Scientist: How does a small helical binder grip a site where greasy side chains lie among acidic groups and exposed backbone? It has to cover the hydrocarbon without stranding polar atoms away from water. The target is a CREG-like beta-barrel domain-containing protein from Methylophaga sp.

Target sequence: MTTISPRQFINTQRYGVLSTFSVAEAGYPFGSIAPYIVTDKGELAIFISHLAEHTHNIQVNPKISLTIFDPKDAANPTAGMRLTCLAVAIPAQDQISLRETYLNKFPDSEMILSLPGFHFYLLKLVKIHLVAGFGQVRWLEAEQLSL

Starting minibinder, 71 residues: MSEIEKMAKETIELAKEKGLKAIPVALTMYMGDYQEITDPKLKEKRAKELKELVKYLLKGLEEWKKEIKNQ

Modelled complex:
């Protein structure tokens, strides 16, 4: 059965493809990979470094997308679910709570979560593009994920 | 205090808490981010910041060594 909910799907993945507006090449998207977490309240956050280029891009223009897919489905795209979340990335105010949530889900991350210069950015969702099995393709409002 | 000096001091505190291995782990992650930079102006800025980070880390290690000897 390939019909898990979008909310359940987001909870099963660890990384997404982050698209930011390139500062280096104006007008072009910049693609990168970032780890993310979903909180108990359904909030999305990415964990990114002060030094990274995508962080610099976000600081200039915070409009981003995060595309979430299961890499195991790449060879059979008709079987997989994909979401593209359009959002505004904002530095998270409660870094400690997000670190605890991440660590509870991924216990092997304690050292990385403790490194200075890495921070969570909350993704204030605008719209979500959903591709699900059996030809289901639609846009969702943020409220439709009950996030 | 600069963000880089703060990062260095916090890295030293992490090493005191979780062991000296925290320093090479942090440097590995920072160098990875640096190596992936494509914007030449940003890369030059980050190179200068990493040089400063190493300077502050060395200073912090010397201060920590003195703290241990005084115990």
């Amino acid at each position: 059965m390939t019909t898990i909910s979008p909310r359940q799907f987001i909870n099963t993945q660890r990384y997404g493809v982050l698209s930011t507006f390139s500062v280096a090449e104006a007008g072009y998207p910049f693609g990168s990979i970032a780890p993310y977490i979903v909180t108990d309240k359904g909030e999305l956050a990415i964990f990114i470094s002060h030094l990274a280029e995508h962080t610099h891009n976000i600081q200039v223009n915070p409009k981003i997308s995060l595309t979430i897919f299961d890499p195991k489905d790449a060879a059979n795209p008709t079987a997989g679910m994909r979401l593209t979340c359009l959002a505004v990335a904002i530095p998270a105010q409660d870094q400690i709570s997000l670190r605890e949530t991440y660590l509870n889900k991924f216990p092997d991350s304690e050292m990385i979560l403790s490194l200075p210069g890495f921070h969570f950015y909350l993704l204030k969702l605008v719209k979500i593009h959903l591709v699900a099995g059996f030809g289901q393709v639609r846009w969702l409002e943020a409220e439709q994920l009950s996030l | 205090m600069s963000e880089i000096e703060k990062m260095a001091k916090e890295t030293i505190e992490l090493a005191k808490e979780k062991g000296l291995k925290a320093i090479p782990v942090a440097l590995t992650m920072y160098m990875g981010d640096y190596q992936e930079i494509t914007d030449p102006k940003l890369k030059e800025k980050r190179a200068k910041e990493l040089k400063e980070l190493v300077k502050y880390l060395l200073k912090g290690l010397e201060e920590w060594k003195k703290e241990i000897k005084n115990q």

Colleague: Every effect on binding here is a presumably sensible guess from computed structures, and neither structures nor outcomes are measured. I'll mark target residues as such; all others are the binder's.

Scientist: What happens with A22V and A26S in helix 2, plus E49P in helix 3?

Colleague: Predicted affinity falls sharply. Originally A22 rests on target M111, A26 grazes target L115, and E49 skims target H50 and L51. The mutant cannot be placed reliably. Proline may disrupt helix 3, but its effect can't be separated from the others.

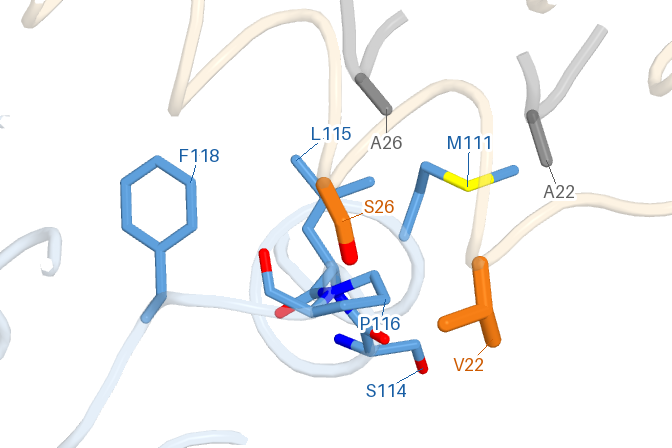
A22V and A26S overlaid on the earlier pose near target M111 and L115, with old side chains gray, new ones orange and target residues blue. Throughout, dashed lines are the polar contacts of just the one model drawn; the text counts only contacts that most of the models share.

Scientist: And D39N, in the loop after helix 2, with E49Q?

Colleague: This mutant is predicted to bind better and becomes the running best. N39 still leans on target A24 and adds a backbone hydrogen bond to target E53, while Q49 only brushes target L51. Removing negative charge near that target glutamate plausibly helps, though either substitution could be responsible.

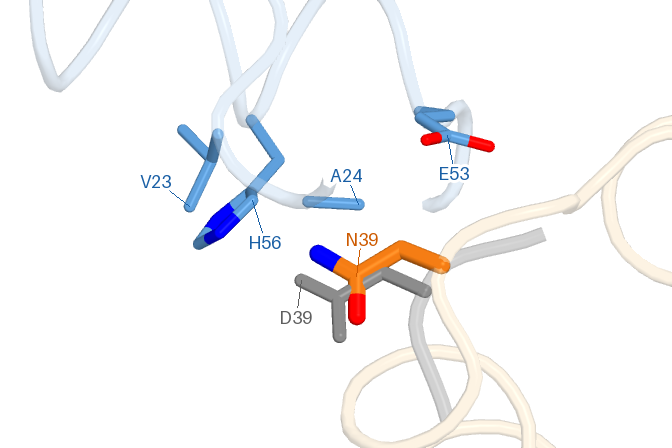
D39N beside target V23, A24, E53 and H56.

Scientist: What about R46Y in helix 3?

Colleague: It is predicted to bind far worse. R46 lies against target L51 and hydrogen-bonds to the backbone of target H50 and L51. With tyrosine, no dependable binding arrangement emerges. A rigid ring with one hydroxyl probably cannot replace arginine's flexible reach and multiple donors.

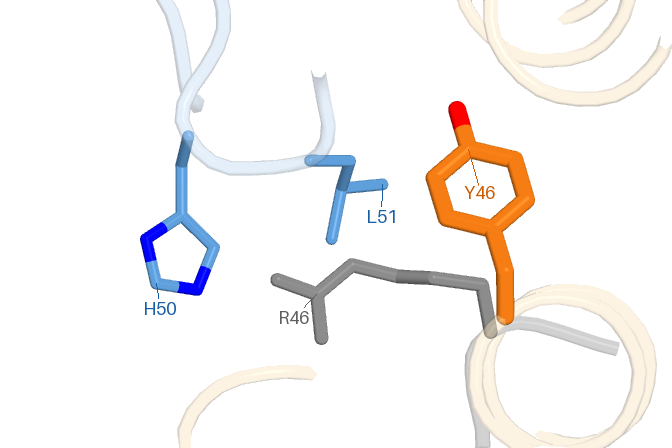
R46Y with target H50 and L51.

Scientist: Back in the loop, what does T38K do?

Colleague: Predicted affinity falls. T38 hydrogen-bonds to target E53 through both backbone and side chain. Lysine keeps the backbone bond and reaches target F30, but loses the side-chain bond; elsewhere, M7 leaves target G117. A short, well-placed hydroxyl seems to suit this glutamate more than a long positive side chain does.

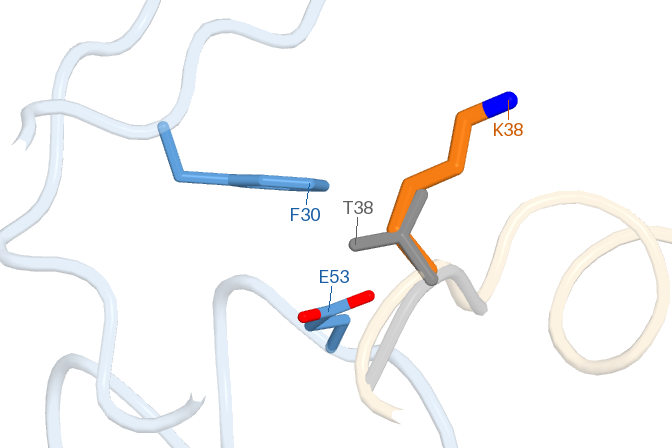
T38K near target F30 and E53.

Scientist: Suppose K18L in helix 1 comes with A26E and D33S in helix 2.

Colleague: That brings a large fall in predicted affinity. In the running best, K18 forms a salt bridge with target E110, A26 sits at the edge of target L115, and D33 hydrogen-bonds to target S49. The mutant's placement is uncertain. Losing the bridge or putting charge beside a leucine could each be costly.

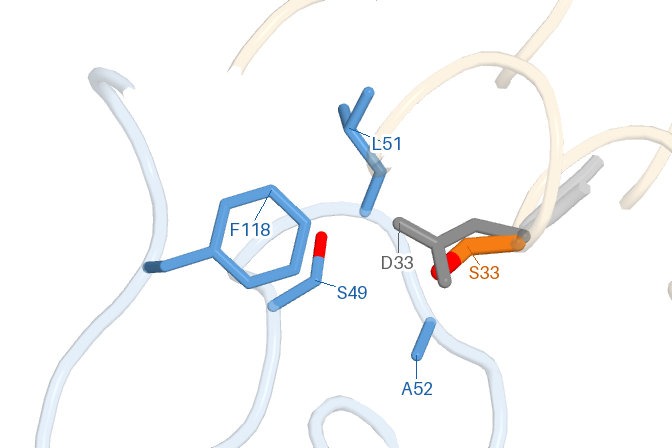
D33S overlaid on the earlier pose, with target S49, L51, A52 and F118.

Scientist: How does D33I fare alone?

Colleague: Predicted affinity rises, and the substitution is carried forward. Isoleucine gives up the hydrogen bond to target S49, keeps contact with target L51 and A52, and adds target F118. Those are nonpolar neighbors, so hydrocarbon likely fits better than a carboxylate that must shed water. The gain comes despite M7 losing target L51 and G117.

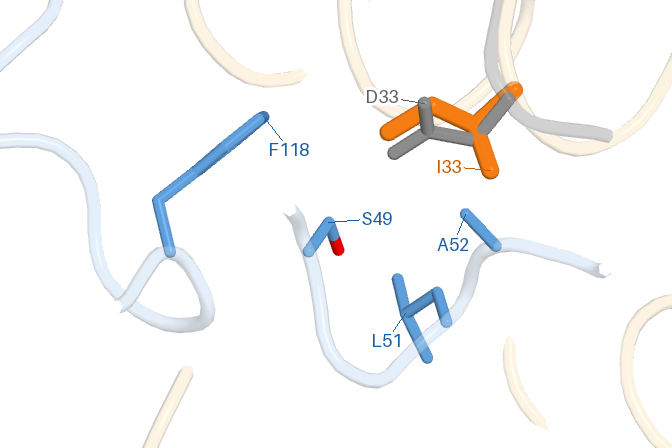
D33I among target S49, L51, A52 and F118.

Scientist: What of E10F and T11W in helix 1, together with I33Q?

Colleague: The mutant is predicted to bind much worse. Beforehand, E10 rests on target P116, T11 grazes it, and I33 covers its nonpolar patch. Afterward there is no trustworthy complex to inspect. Two big rings might crowd the proline, and glutamine returns polarity to position 33.

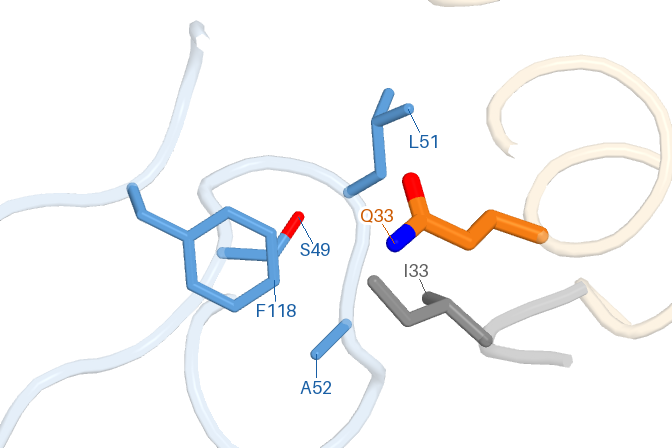
I33Q with target S49, L51, A52 and F118.

Scientist: And M29A in helix 2, with K59E and E62K in helix 3?

Colleague: It is predicted to bind better, so all three join the running best. M29 touches target I112, L115 and F118, whereas alanine retains only the phenylalanine. Meanwhile L14 and K18 gain contact with target M111, so the smaller residue may let helix 1 settle differently. Positions 59 and 62 have no lasting target contact before or after, but their charge swaps could still contribute.

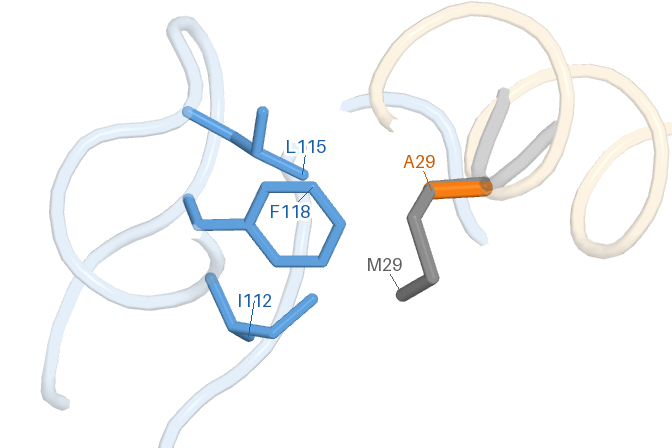
M29A facing target I112, L115 and F118.

Scientist: Along helix 2, what do V25F, A29Q and I33A give?

Colleague: Predicted affinity goes down. F25 adds target I112 to valine's contacts and Q29 adds target L115, but A33 no longer reaches target F118. M7 also slips off target H50, and K18 stops nestling against target E110. The new contacts apparently don't repay the losses.

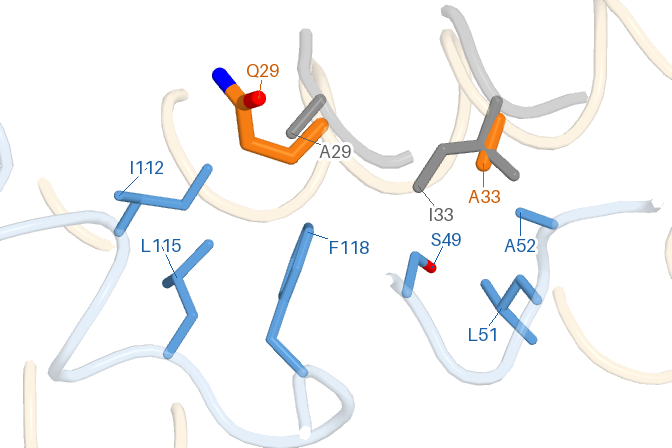
I33A and A29Q near target L51, A52, L115 and F118.

Scientist: Consider E36Y in helix 2, with N39M and Q49F.

Colleague: Predicted affinity falls steeply. E36 and Q49 only skim target E53 and L51, respectively, while N39 meets target A24 and bonds through its backbone to target E53. The mutant finds no convincing position on the target. Added bulk may disturb the loop region, but the contacts can't identify a culprit.

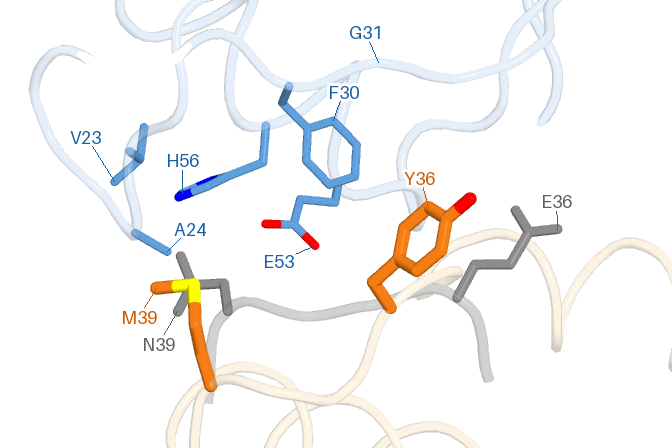
N39M and E36Y overlaid on the earlier pose, near target A24, F30 and E53.

Scientist: What if I33D, N39D and E59K restore three starting residues?

Colleague: That mutant is predicted to bind far worse. D33 regains its hydrogen bond to target S49 but loses target F118, D39 loses the backbone bond to target E53, and M7 parts from target H50. This fits the earlier suggestion that aspartate is unfavorable at 33 and perhaps 39, although E59K may share the blame.

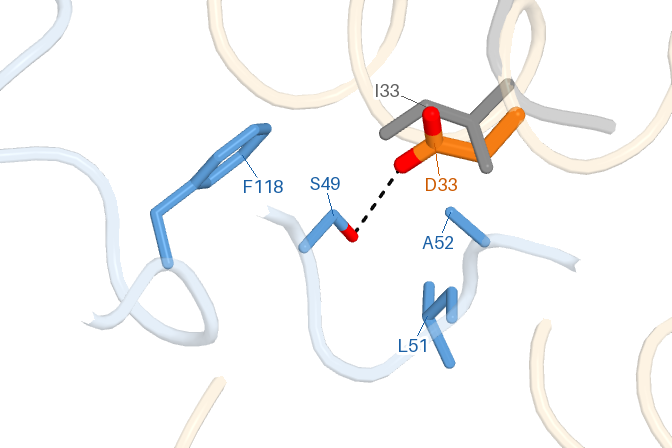
I33D beside target S49, L51, A52 and F118.

Scientist: How about M7I in helix 1, paired with A22L?

Colleague: Predicted affinity drops a long way. M7 spans target H50 and P116, while isoleucine reaches only the proline. L22 touches target M111, as alanine does. L14 trades target M111 and L115 for target P116, and K18 lies against target S114 instead of target E110. The altered shapes may shift helix 1 off its hydrophobic footing.

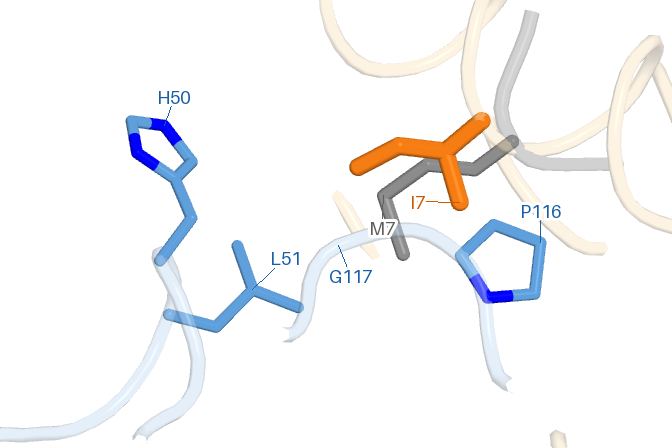
M7I with target H50, L51, P116 and G117.

Scientist: What does E36D do?

Colleague: Predicted affinity is essentially unchanged, and E36 stays. Both acids brush target E53, and aspartate also grazes target F30. Shortening so peripheral a side chain while keeping its charge probably alters little.

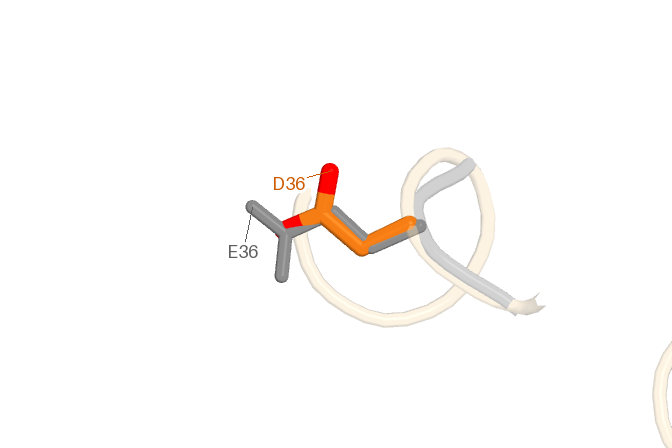
Close-up of E36D, with no target residue near enough to be drawn.

Scientist: And T11V?

Colleague: It is predicted to bind about as well, so the running best stands. Replacing the hydroxyl with a methyl firms up a faint contact with target P116. A26 gains target L115, but V25 loses it and A29 loses target F118, so the shifts may cancel.

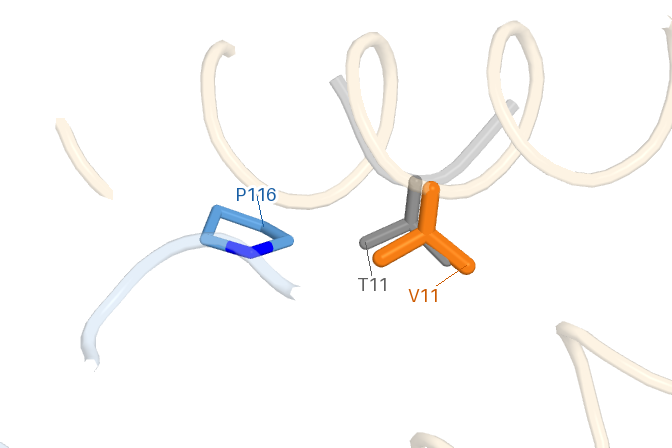
T11V next to target P116.

Scientist: What about L58Q in helix 3?

Colleague: Predicted affinity holds roughly steady, and the substitution isn't kept. Neither side chain consistently touches the target. L14 loses target M111, with no evident cost here.

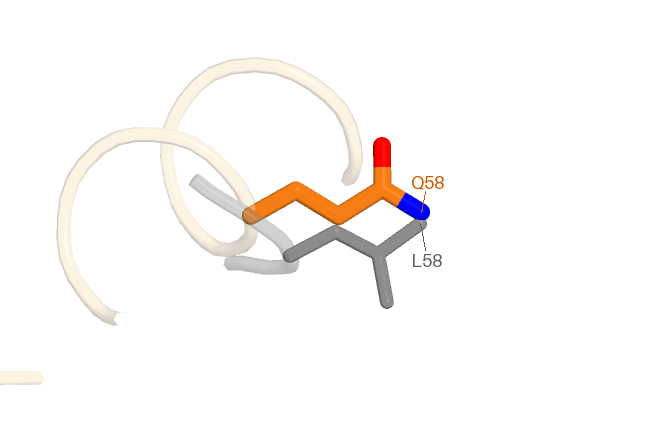
Close-up of L58Q, with no target residue within drawing range.

Scientist: How does R46Y behave in the current running best?

Colleague: Again, it is predicted to bind far worse. Arginine's bonds to the backbone of target H50 and L51 are removed, and the mutant has no reliable placement. Seeing this in two backgrounds strengthens the inference that R46 is an anchor.

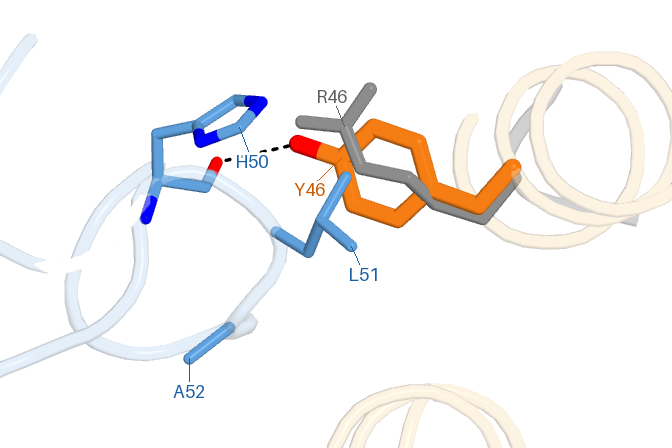
R46Y beside target H50, L51 and A52.

Scientist: Which design comes out best overall?

Colleague: The one carrying M29A, D33I, D39N, E49Q, K59E and E62K. It is predicted to bind far better than the start, with a confidently modelled interface.

Its sequence: MSEIEKMAKETIELAKEKGLKAIPVALTAYMGIYQEITNPKLKEKRAKQLKELVKYLLEGLKEWKKEIKNQ

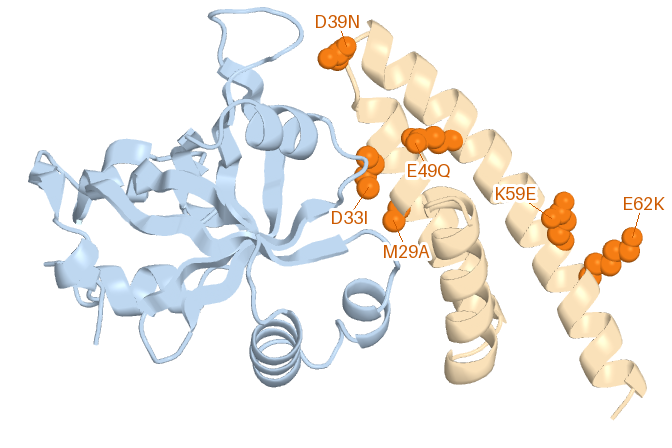
The whole final complex, with the target pale blue, the binder pale orange and side chains that differ from the start as orange spheres.

Scientist: So what does this target want from a binder?

Colleague: The predictions favor a nonpolar face held by precise polar contacts. Single substitutions give the clearest evidence: arginine at 46 for the backbone of target H50 and L51, threonine at 38 for target E53, and hydrophobic isoleucine at 33 for target L51, A52 and F118.

Grouped substitutions suggest, less firmly, neutral asparagine at 39, small residues at 22 and 29, flexible methionine at 7, and lysine at 18 opposite target E110. In the modelled complex, L14 and V25 cover target M111 and L115, while Y30 meets target L51 and F118 and bonds to the backbone of target P116, though L14 and Y30 are never varied.

The predictions disfavor tyrosine at 46, lysine at 38 and aspartate at 33, as well as combinations that put proline in helix 3 or bulky rings at lightly touching positions. An extra contact or hydrogen bond does not by itself raise predicted affinity.